# Nanobody designs against a TIGR02293 family antitoxin

The target is a putative bacterial toxin-antitoxin system antitoxin component of the TIGR02293 family, possibly a single domain of it.

Target: MTTLESAVLDATRAEEQILSGIEWAEAEHLAGWLDISILRLAELLQIPPATMTRRKAQGRFTVNESERIVRLARLWFLACQATGSTPGARSWLKRPQYGLNGRVPLEVARLEVGARSVENLLQRIHYGILA

Starting nanobody, numbered sequentially along the chain: QVQLQESGGGLVQAGGSLRLSCAASGSLRRFLAVGWYRQAPGKLRELVAAIFISSKTNYADSVKGRFTISRDNAKNTVYLQMNSLKAEDTAVYYCNAIYFFFFSTQDYWGQGTQVTVSS

The predicted pose of the binder on its target:
Amino acid sequence: MTTLESAVLDATRAEEQILSGIEWAEAEHLAGWLDISILRLAELLQIPPATMTRRKAQGRFTVNESERIVRLARLWFLACQATGSTPGARSWLKRPQYGLNGRVPLEVARLEVGARSVENLLQRIHYGILA
Amino acid sequence: QVQLQESGGGLVQAGGSLRLSCAASGSLRRFLAVGWYRQAPGKLRELVAAIFISSKTNYADSVKGRFTISRDNAKNTVYLQMNSLKAEDTAVYYCNAIYFFFFSTQDYWGQGTQVTVSS
């Protein structure tokens, strides 16, 4: 069984799952964690609605789409770690952040460079809590 | 730095039950995953059960339906309820917690507690 949790915890598992294609059910889990619709998730992943419908029927995502899914899942778990709770993670990811010049983390993370910025901010927040 | 201490192991007859506890010296609520691994003599250490920061649980196929992982964040403790024990469950059981540290994961391990299931 392959899960987004295993992909986030182990880079080798992430590579294997991305190359095989992330299963549709895992995208549903991710949308549930973030408390957003599948349509909103498709927008964040830059997947057109017609394509998203086809992926549901096919049961799996392409390599490029899977990479974006794992990237967003990683941000979810990092946010859970930094805030200490799932409601805190949801709120943090959906609200403007001073460390992103007032931008919203989920919006910034639509692009790879943005996702890296969000990840870096989450790690600085987390280490500041530890310090 | 978190320290983990297992307890609750021992000798039990097949078909019996044990409950393992893993007490942490600090808060567990920020760990990505906490759980249990086991290692029998001459075998590789294997995952038994994990509970993720999202509260989702994952079990090895060999223990599904028999073992239950839970946690009490107020007590900084993780539990493994082991029912319908079999001889193949005999192993040293280790508590594990996983944490993001910069761009990698860090593992914290307990010292282990022996579980022996007799026929």

All structures and binding outcomes here are computed predictions, not measurements.

## p.Arg30Val + p.Phe101Leu

The starting design, the current lead, has no reliable pose, so neither Arg30 (CDR1) nor Phe101 (CDR3) has assignable contacts. Upon these changes, the complex is predicted to form less readily. The pose remains uncertain, leaving no structural explanation.

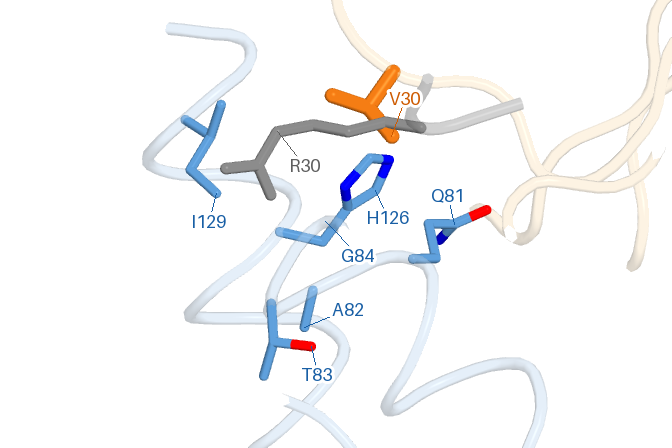
Position of p.Arg30Val with target Gln81, Ala82 and His126; old side chains are gray, new ones orange and target residues blue. Here and below, any dashes link polar atoms that lie close in one sampled model; the text counts only contacts that most of the models share.

## p.Ile53Leu + p.Tyr99Ala

Ile53 (CDR2) becomes its isomer and Tyr99 (CDR3) loses its ring; neither has known partners. The predicted effect on binding is negative. Again, no dependable pose emerges to show why.

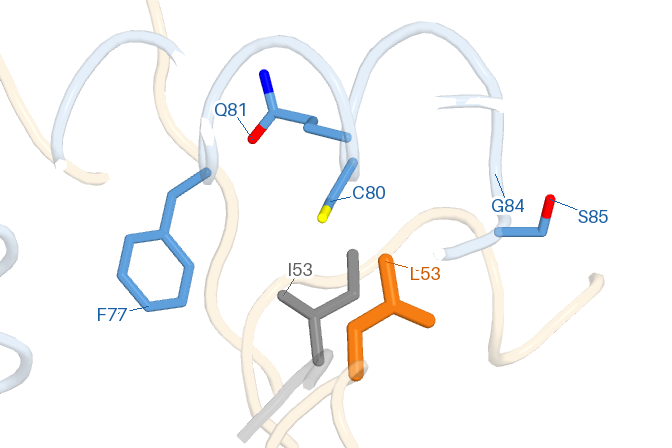
Position of p.Ile53Leu with target Phe77, Cys80 and Gln81.

## p.Arg30Lys + p.Leu32Phe

At two CDR1 positions without established contacts, one change keeps a positive charge and the other adds aromatic bulk. The design likely ranks below the current lead as a binder. Its placement is also unresolved.

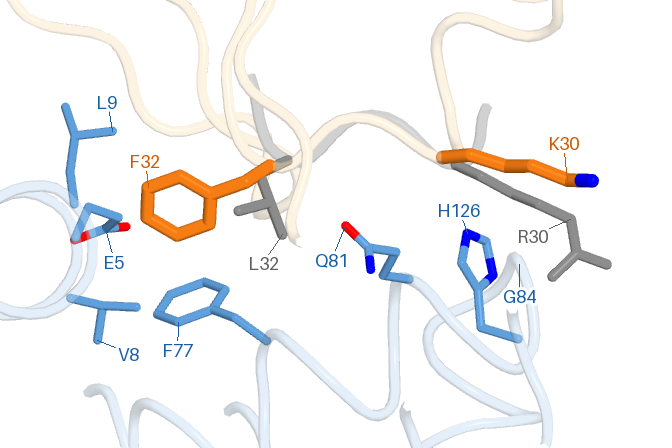
Positions of p.Arg30Lys + p.Leu32Phe with target Leu9, Phe77, Gln81 and His126.

## p.Tyr99Glu + p.Phe100Leu

Two CDR3 aromatics, with no defined contacts, become an acid and a smaller hydrophobe. The model suggests that this leaves affinity far higher than before, and the design becomes the lead.

A credible pose appears. Glu99 hydrogen-bonds to target His126. Leu100 nestles against target Val8, Phe77 and Leu78, while its backbone hydrogen-bonds to Gln81 and Gln123. Leucine plausibly fits this nonpolar helical patch and glutamate its polar neighbor, although their contributions cannot be separated.

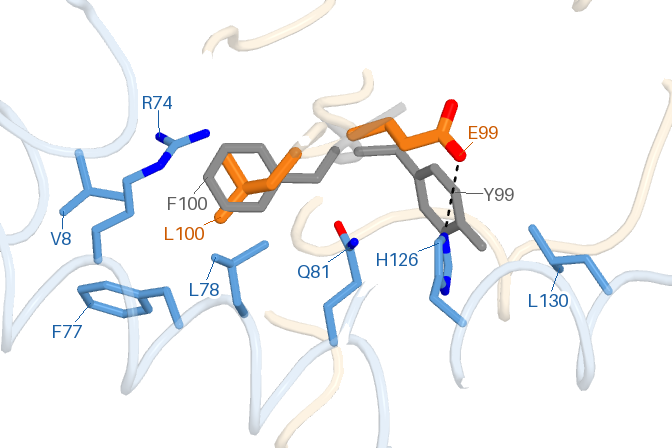
Positions of p.Tyr99Glu + p.Phe100Leu with target Val8, Phe77, Leu78 and His126.

## p.Ile53Ser + p.Asn58Tyr

In CDR2, Ile53 rests on target Cys80, Gln81 and Gly84, and Asn58 on target Met1. These changes likely disfavor complex formation strongly. The pose becomes unreliable, perhaps because serine offers too little nonpolar surface or tyrosine crowds the target's N-terminus.

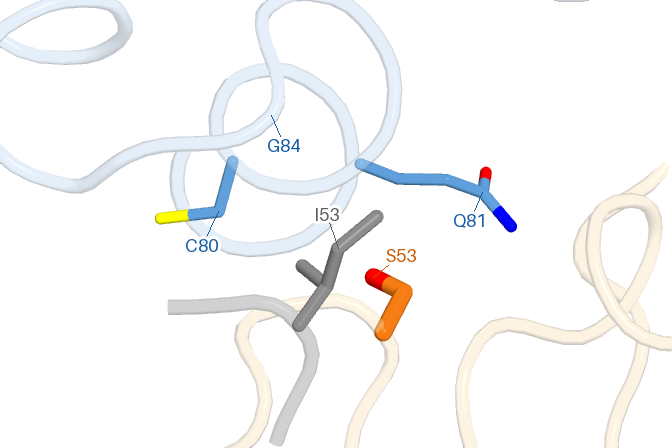
Position of p.Ile53Ser with target Cys80, Gln81 and Gly84.

## p.Ser104Thr + p.Thr105Pro

In CDR3, the Ser104 backbone hydrogen-bonds to target Arg74, while Thr105 bonds to the backbone of target Val8 and touches Leu9. With these changes, predicted binding gets much worse. No clear pose survives. Proline cannot donate a hydrogen bond and restricts the backbone, so it may distort the loop, as might branching at 104.

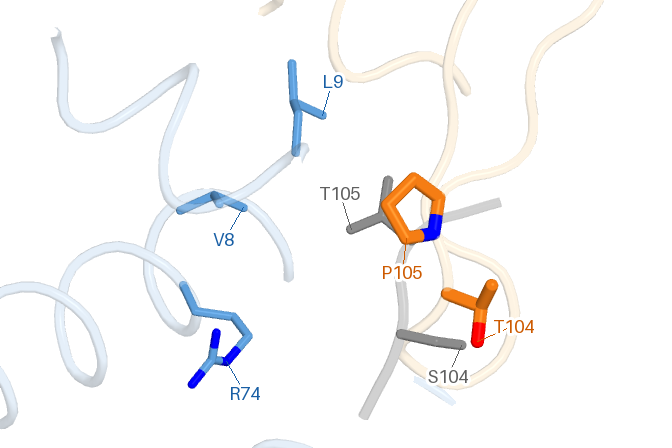
Positions of p.Ser104Thr + p.Thr105Pro with target Val8, Leu9 and Arg74.

## p.Ile53Val + p.Ser54Thr

Ile53 lies against target Cys80, Gln81 and Gly84, and Ser54 only grazes target Gly84, Ser85 and Thr86. Upon these changes, the modelled complex forms far more readily, making this the new lead.

Val53 keeps only Gly84, Thr54 packs against Cys80 and Ser85, and binder Phe52 leaves target Glu5. Removing a carbon at one position and adding one next door may fit CDR2 more closely to the end of the target helix.

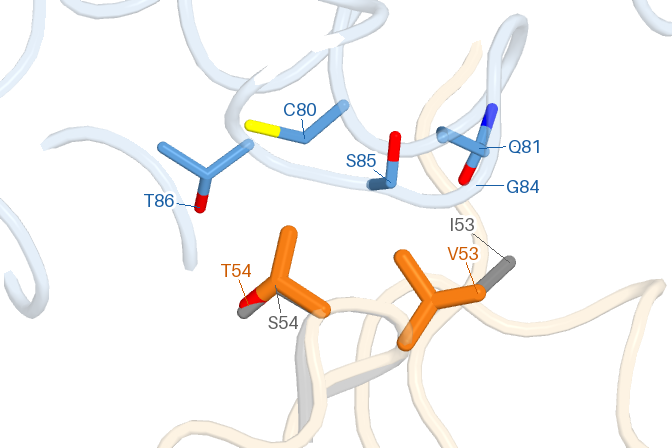
Positions of p.Ile53Val + p.Ser54Thr with target Cys80, Gly84 and Ser85.

## p.Arg29Asn + p.Glu99Lys + p.Phe101Tyr

Arg29 (CDR1) hydrogen-bonds to the backbone of target Gln81 and Ala82 and touches Ile129. Glu99 bonds to target His126, and the Phe101 backbone to target Arg74. The predicted effect of the changes is strongly negative.

Asn29 reaches only Gly84, bonding to its backbone. Lys99 touches Gln81 and His126 without a hydrogen bond, whereas Tyr101 retains the Arg74 bond. Binder Arg30 and Leu32 also shift partners. The lost bonds at 29 and 99 are plausible causes.

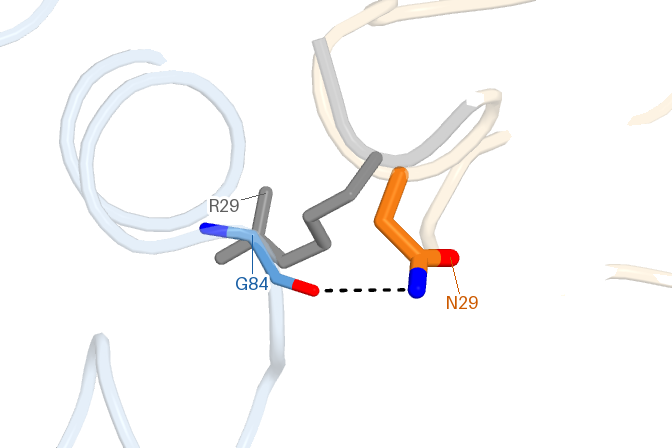
Position of p.Arg29Asn with target Gly84, the old binder overlaid on the new pose.

## p.Leu32Met + p.Glu99Leu

Leu32 sits against target Phe77 and Gln81, and Glu99 bonds to target His126. With these changes, the binder likely ranks far below the current lead.

Met32 touches Leu9 and Phe77 and makes a backbone bond to Gln81. Leu99 meets Gln81 and His126, but its side chain cannot hydrogen-bond. Binder Arg29, though unchanged, loses its bonds to Gln81 and Ala82. New contacts elsewhere apparently fail to offset these polar losses.

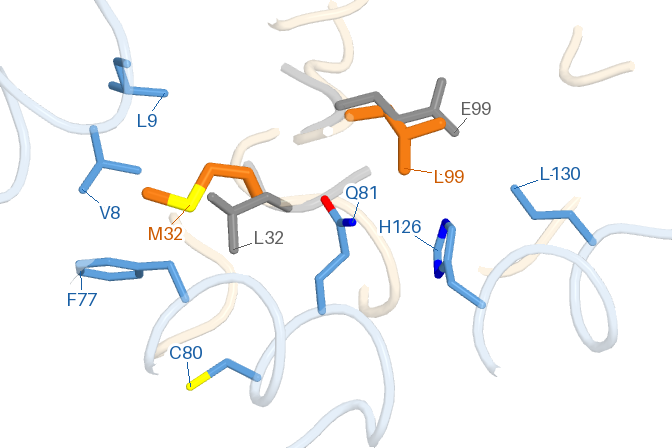
Positions of p.Leu32Met + p.Glu99Leu with target Leu9, Phe77, Gln81 and His126.

## p.Leu32Ile + p.Leu100Tyr

Both leucines touch target Phe77 and Gln81, with Leu100 also reaching Val8, Leu78 and Gln123. The model suggests that the changes leave affinity far lower than before. The pose is no longer trustworthy. Like the original phenylalanine, Tyr100 may be too bulky for this patch, though altered branching at 32 could contribute.

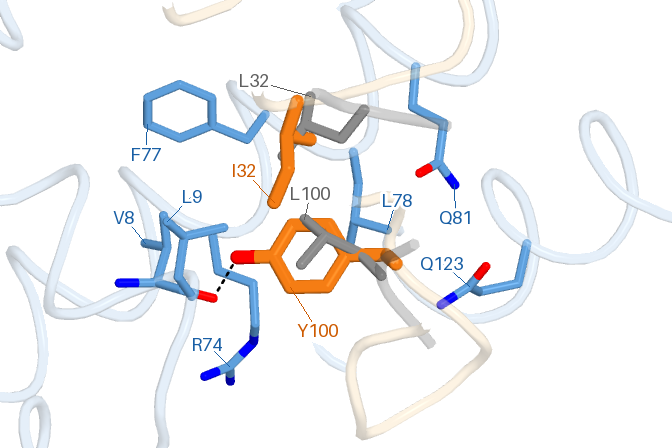
Positions of p.Leu32Ile + p.Leu100Tyr with target Val8, Phe77, Leu78 and Gln81.

## p.Ala33Ile + p.Ser104Gly

Ala33 (CDR1) has no persistent target contact, and Ser104 bonds through its backbone to target Arg74. These changes likely favor complex formation, and the design takes over as lead.

Ile33 reaches target Met1, while Gly104 only brushes Arg74. Binder Leu32 and Phe102 gain backbone bonds to target Gln81 and Gln123, respectively; Phe52 regains Glu5, and Thr105 loses its bond to Val8. Added nonpolar reach and a more flexible CDR3 may let the loops settle.

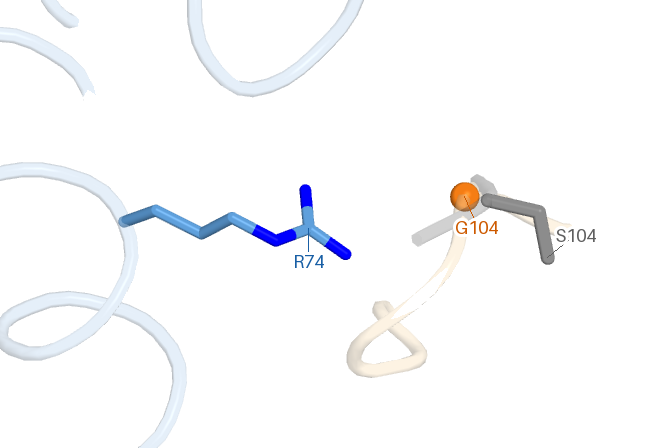
Position of p.Ser104Gly with target Arg74.

## p.Ile98Arg + p.Phe102Tyr + p.Asp107Ser

In CDR3, Ile98 touches target Leu9, and Asp107 has no stable partner. Phe102 contacts target Glu119, Asn120 and Gln123, with backbone bonds to Arg74 and Gln123. Here, predicted binding gets better, and all three changes are carried forward.

Arg98 scarcely meets Leu9, which binder Ile33 now covers. Tyr102 keeps only its packing against Gln123, Ser107 stays unengaged, and Leu32 loses its backbone bond. These sparser contacts do not explain the gain.

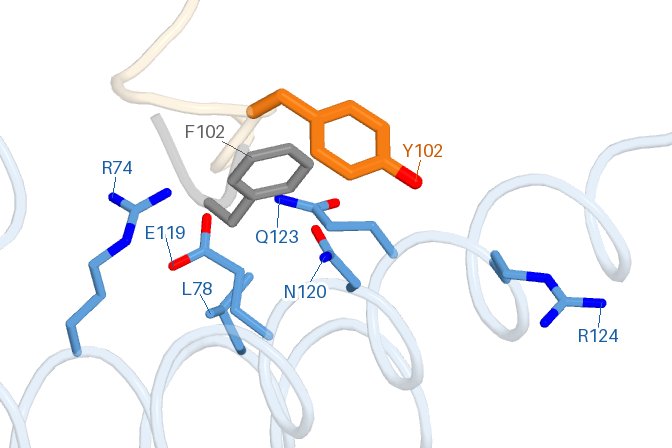
Position of p.Phe102Tyr with target Arg74, Glu119, Asn120 and Gln123.

## p.Arg29Gln + p.Leu32Trp

Arg29 bonds to the backbone of target Gln81, Ala82 and Thr83, and Leu32 lies on target Phe77 and Gln81. Upon these changes, the complex is expected to form far less readily. No convincing pose remains. Shorter, neutral glutamine probably cannot replace arginine's several bonds at the helix end, and tryptophan may overfill the leucine's space.

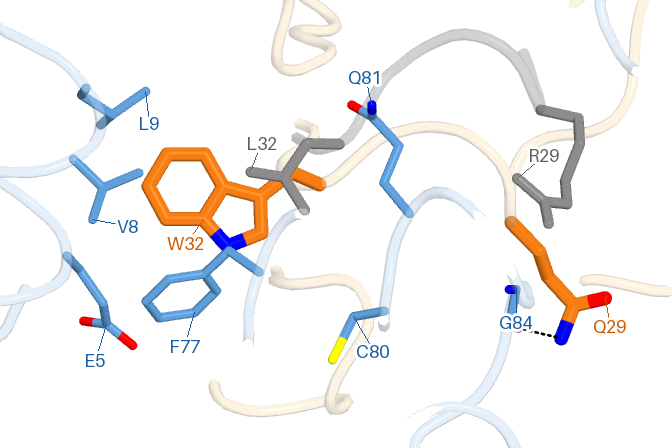
Positions of p.Arg29Gln + p.Leu32Trp with target Phe77, Gln81 and Gly84.

## p.Ile33Val + p.Gly104Ala

In the current lead, Ile33 touches target Leu9, and the Gly104 backbone bonds to target Arg74. The predicted effect of the changes is roughly neutral, so the lead is retained. Val33 still reaches Leu9, while Ala104 only skims Arg74. Both positions seem to tolerate a one-carbon difference, unless opposing effects cancel.

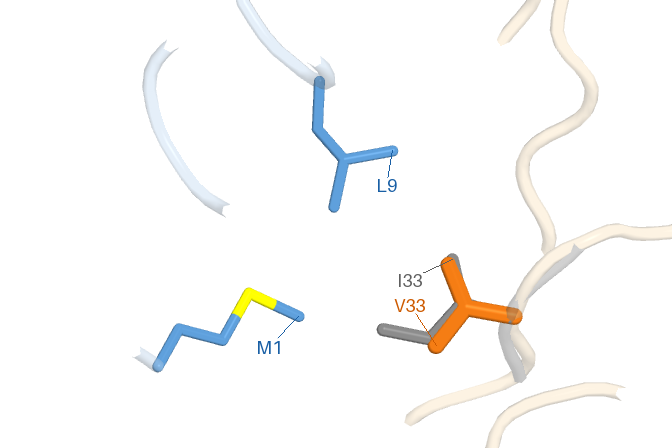
Position of p.Ile33Val with target Met1 and Leu9.

## p.Val53Glu + p.Arg98Met + p.Tyr102Glu

Val53 rests on target Gly84 and Tyr102 on target Gln123, while Arg98 hardly touches target Leu9. With these changes, the binder likely ranks far below the current lead. Its pose is indeterminate. Two packing residues become charged, and Glu102 might be repelled by target Glu119, but no single change can be blamed.

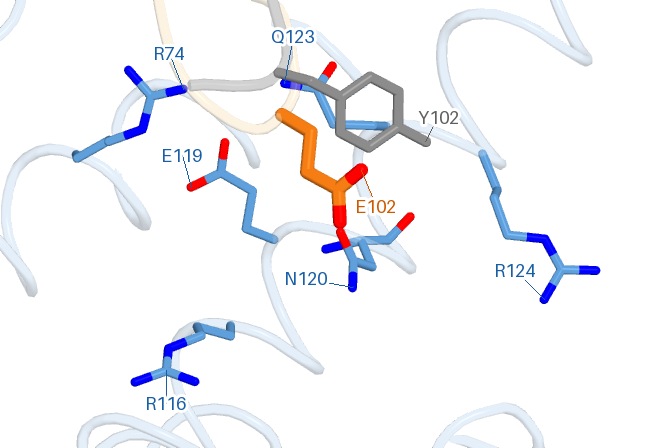
Position of p.Tyr102Glu with target Arg74, Glu119 and Gln123, the variant overlaid on the earlier pose.

## The best design and what the target favors

The best design combines p.Ala33Ile + p.Ile53Val + p.Ser54Thr + p.Ile98Arg + p.Tyr99Glu + p.Phe100Leu + p.Phe102Tyr + p.Ser104Gly + p.Asp107Ser. It is predicted to bind far better than the start, with a confidently modelled interface.

Final nanobody: QVQLQESGGGLVQAGGSLRLSCAASGSLRRFLIVGWYRQAPGKLRELVAAIFVTSKTNYADSVKGRFTISRDNAKNTVYLQMNSLKAEDTAVYYCNARELFYFGTQSYWGQGTQVTVSS

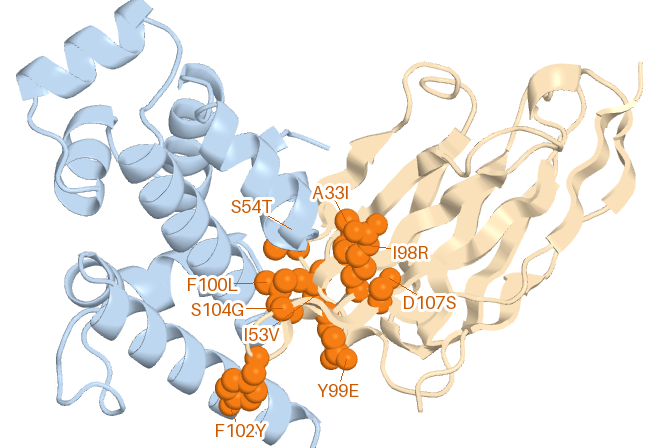
The final complex, with the target pale blue, the binder pale orange and side chains differing from the start as orange spheres.

Because changes always came in groups, preferences at individual positions are inferences. The predictions favor an aliphatic core: binder Leu100 against target Val8, Phe77 and Leu78, Leu32 against Phe77 and Gln81, and isoleucine or valine at 33 against Leu9. Compact Val53 and Thr54 suit the target surface around Cys80, Gly84 and Ser85.

Around that core, they favor hydrogen-bonding side chains: binder Arg29 to the backbone of target residues 81–83, and Glu99 to target Tyr127 (His126 in earlier leads). Binder Arg30 engages His126 and Leu130, while Lys56 forms a salt bridge and Asn58 a hydrogen bond with target Glu5. In CDR3, aromatics at 101 and 102 meet target Tyr127 and Gln123, and a small residue suits 104, beside target Arg74.

The predictions disfavor designs with aromatics at 32 or 100, shorter neutral residues at 29, lysine or leucine at 99, serine or glutamate at 53, glutamate at 102, or proline at 105.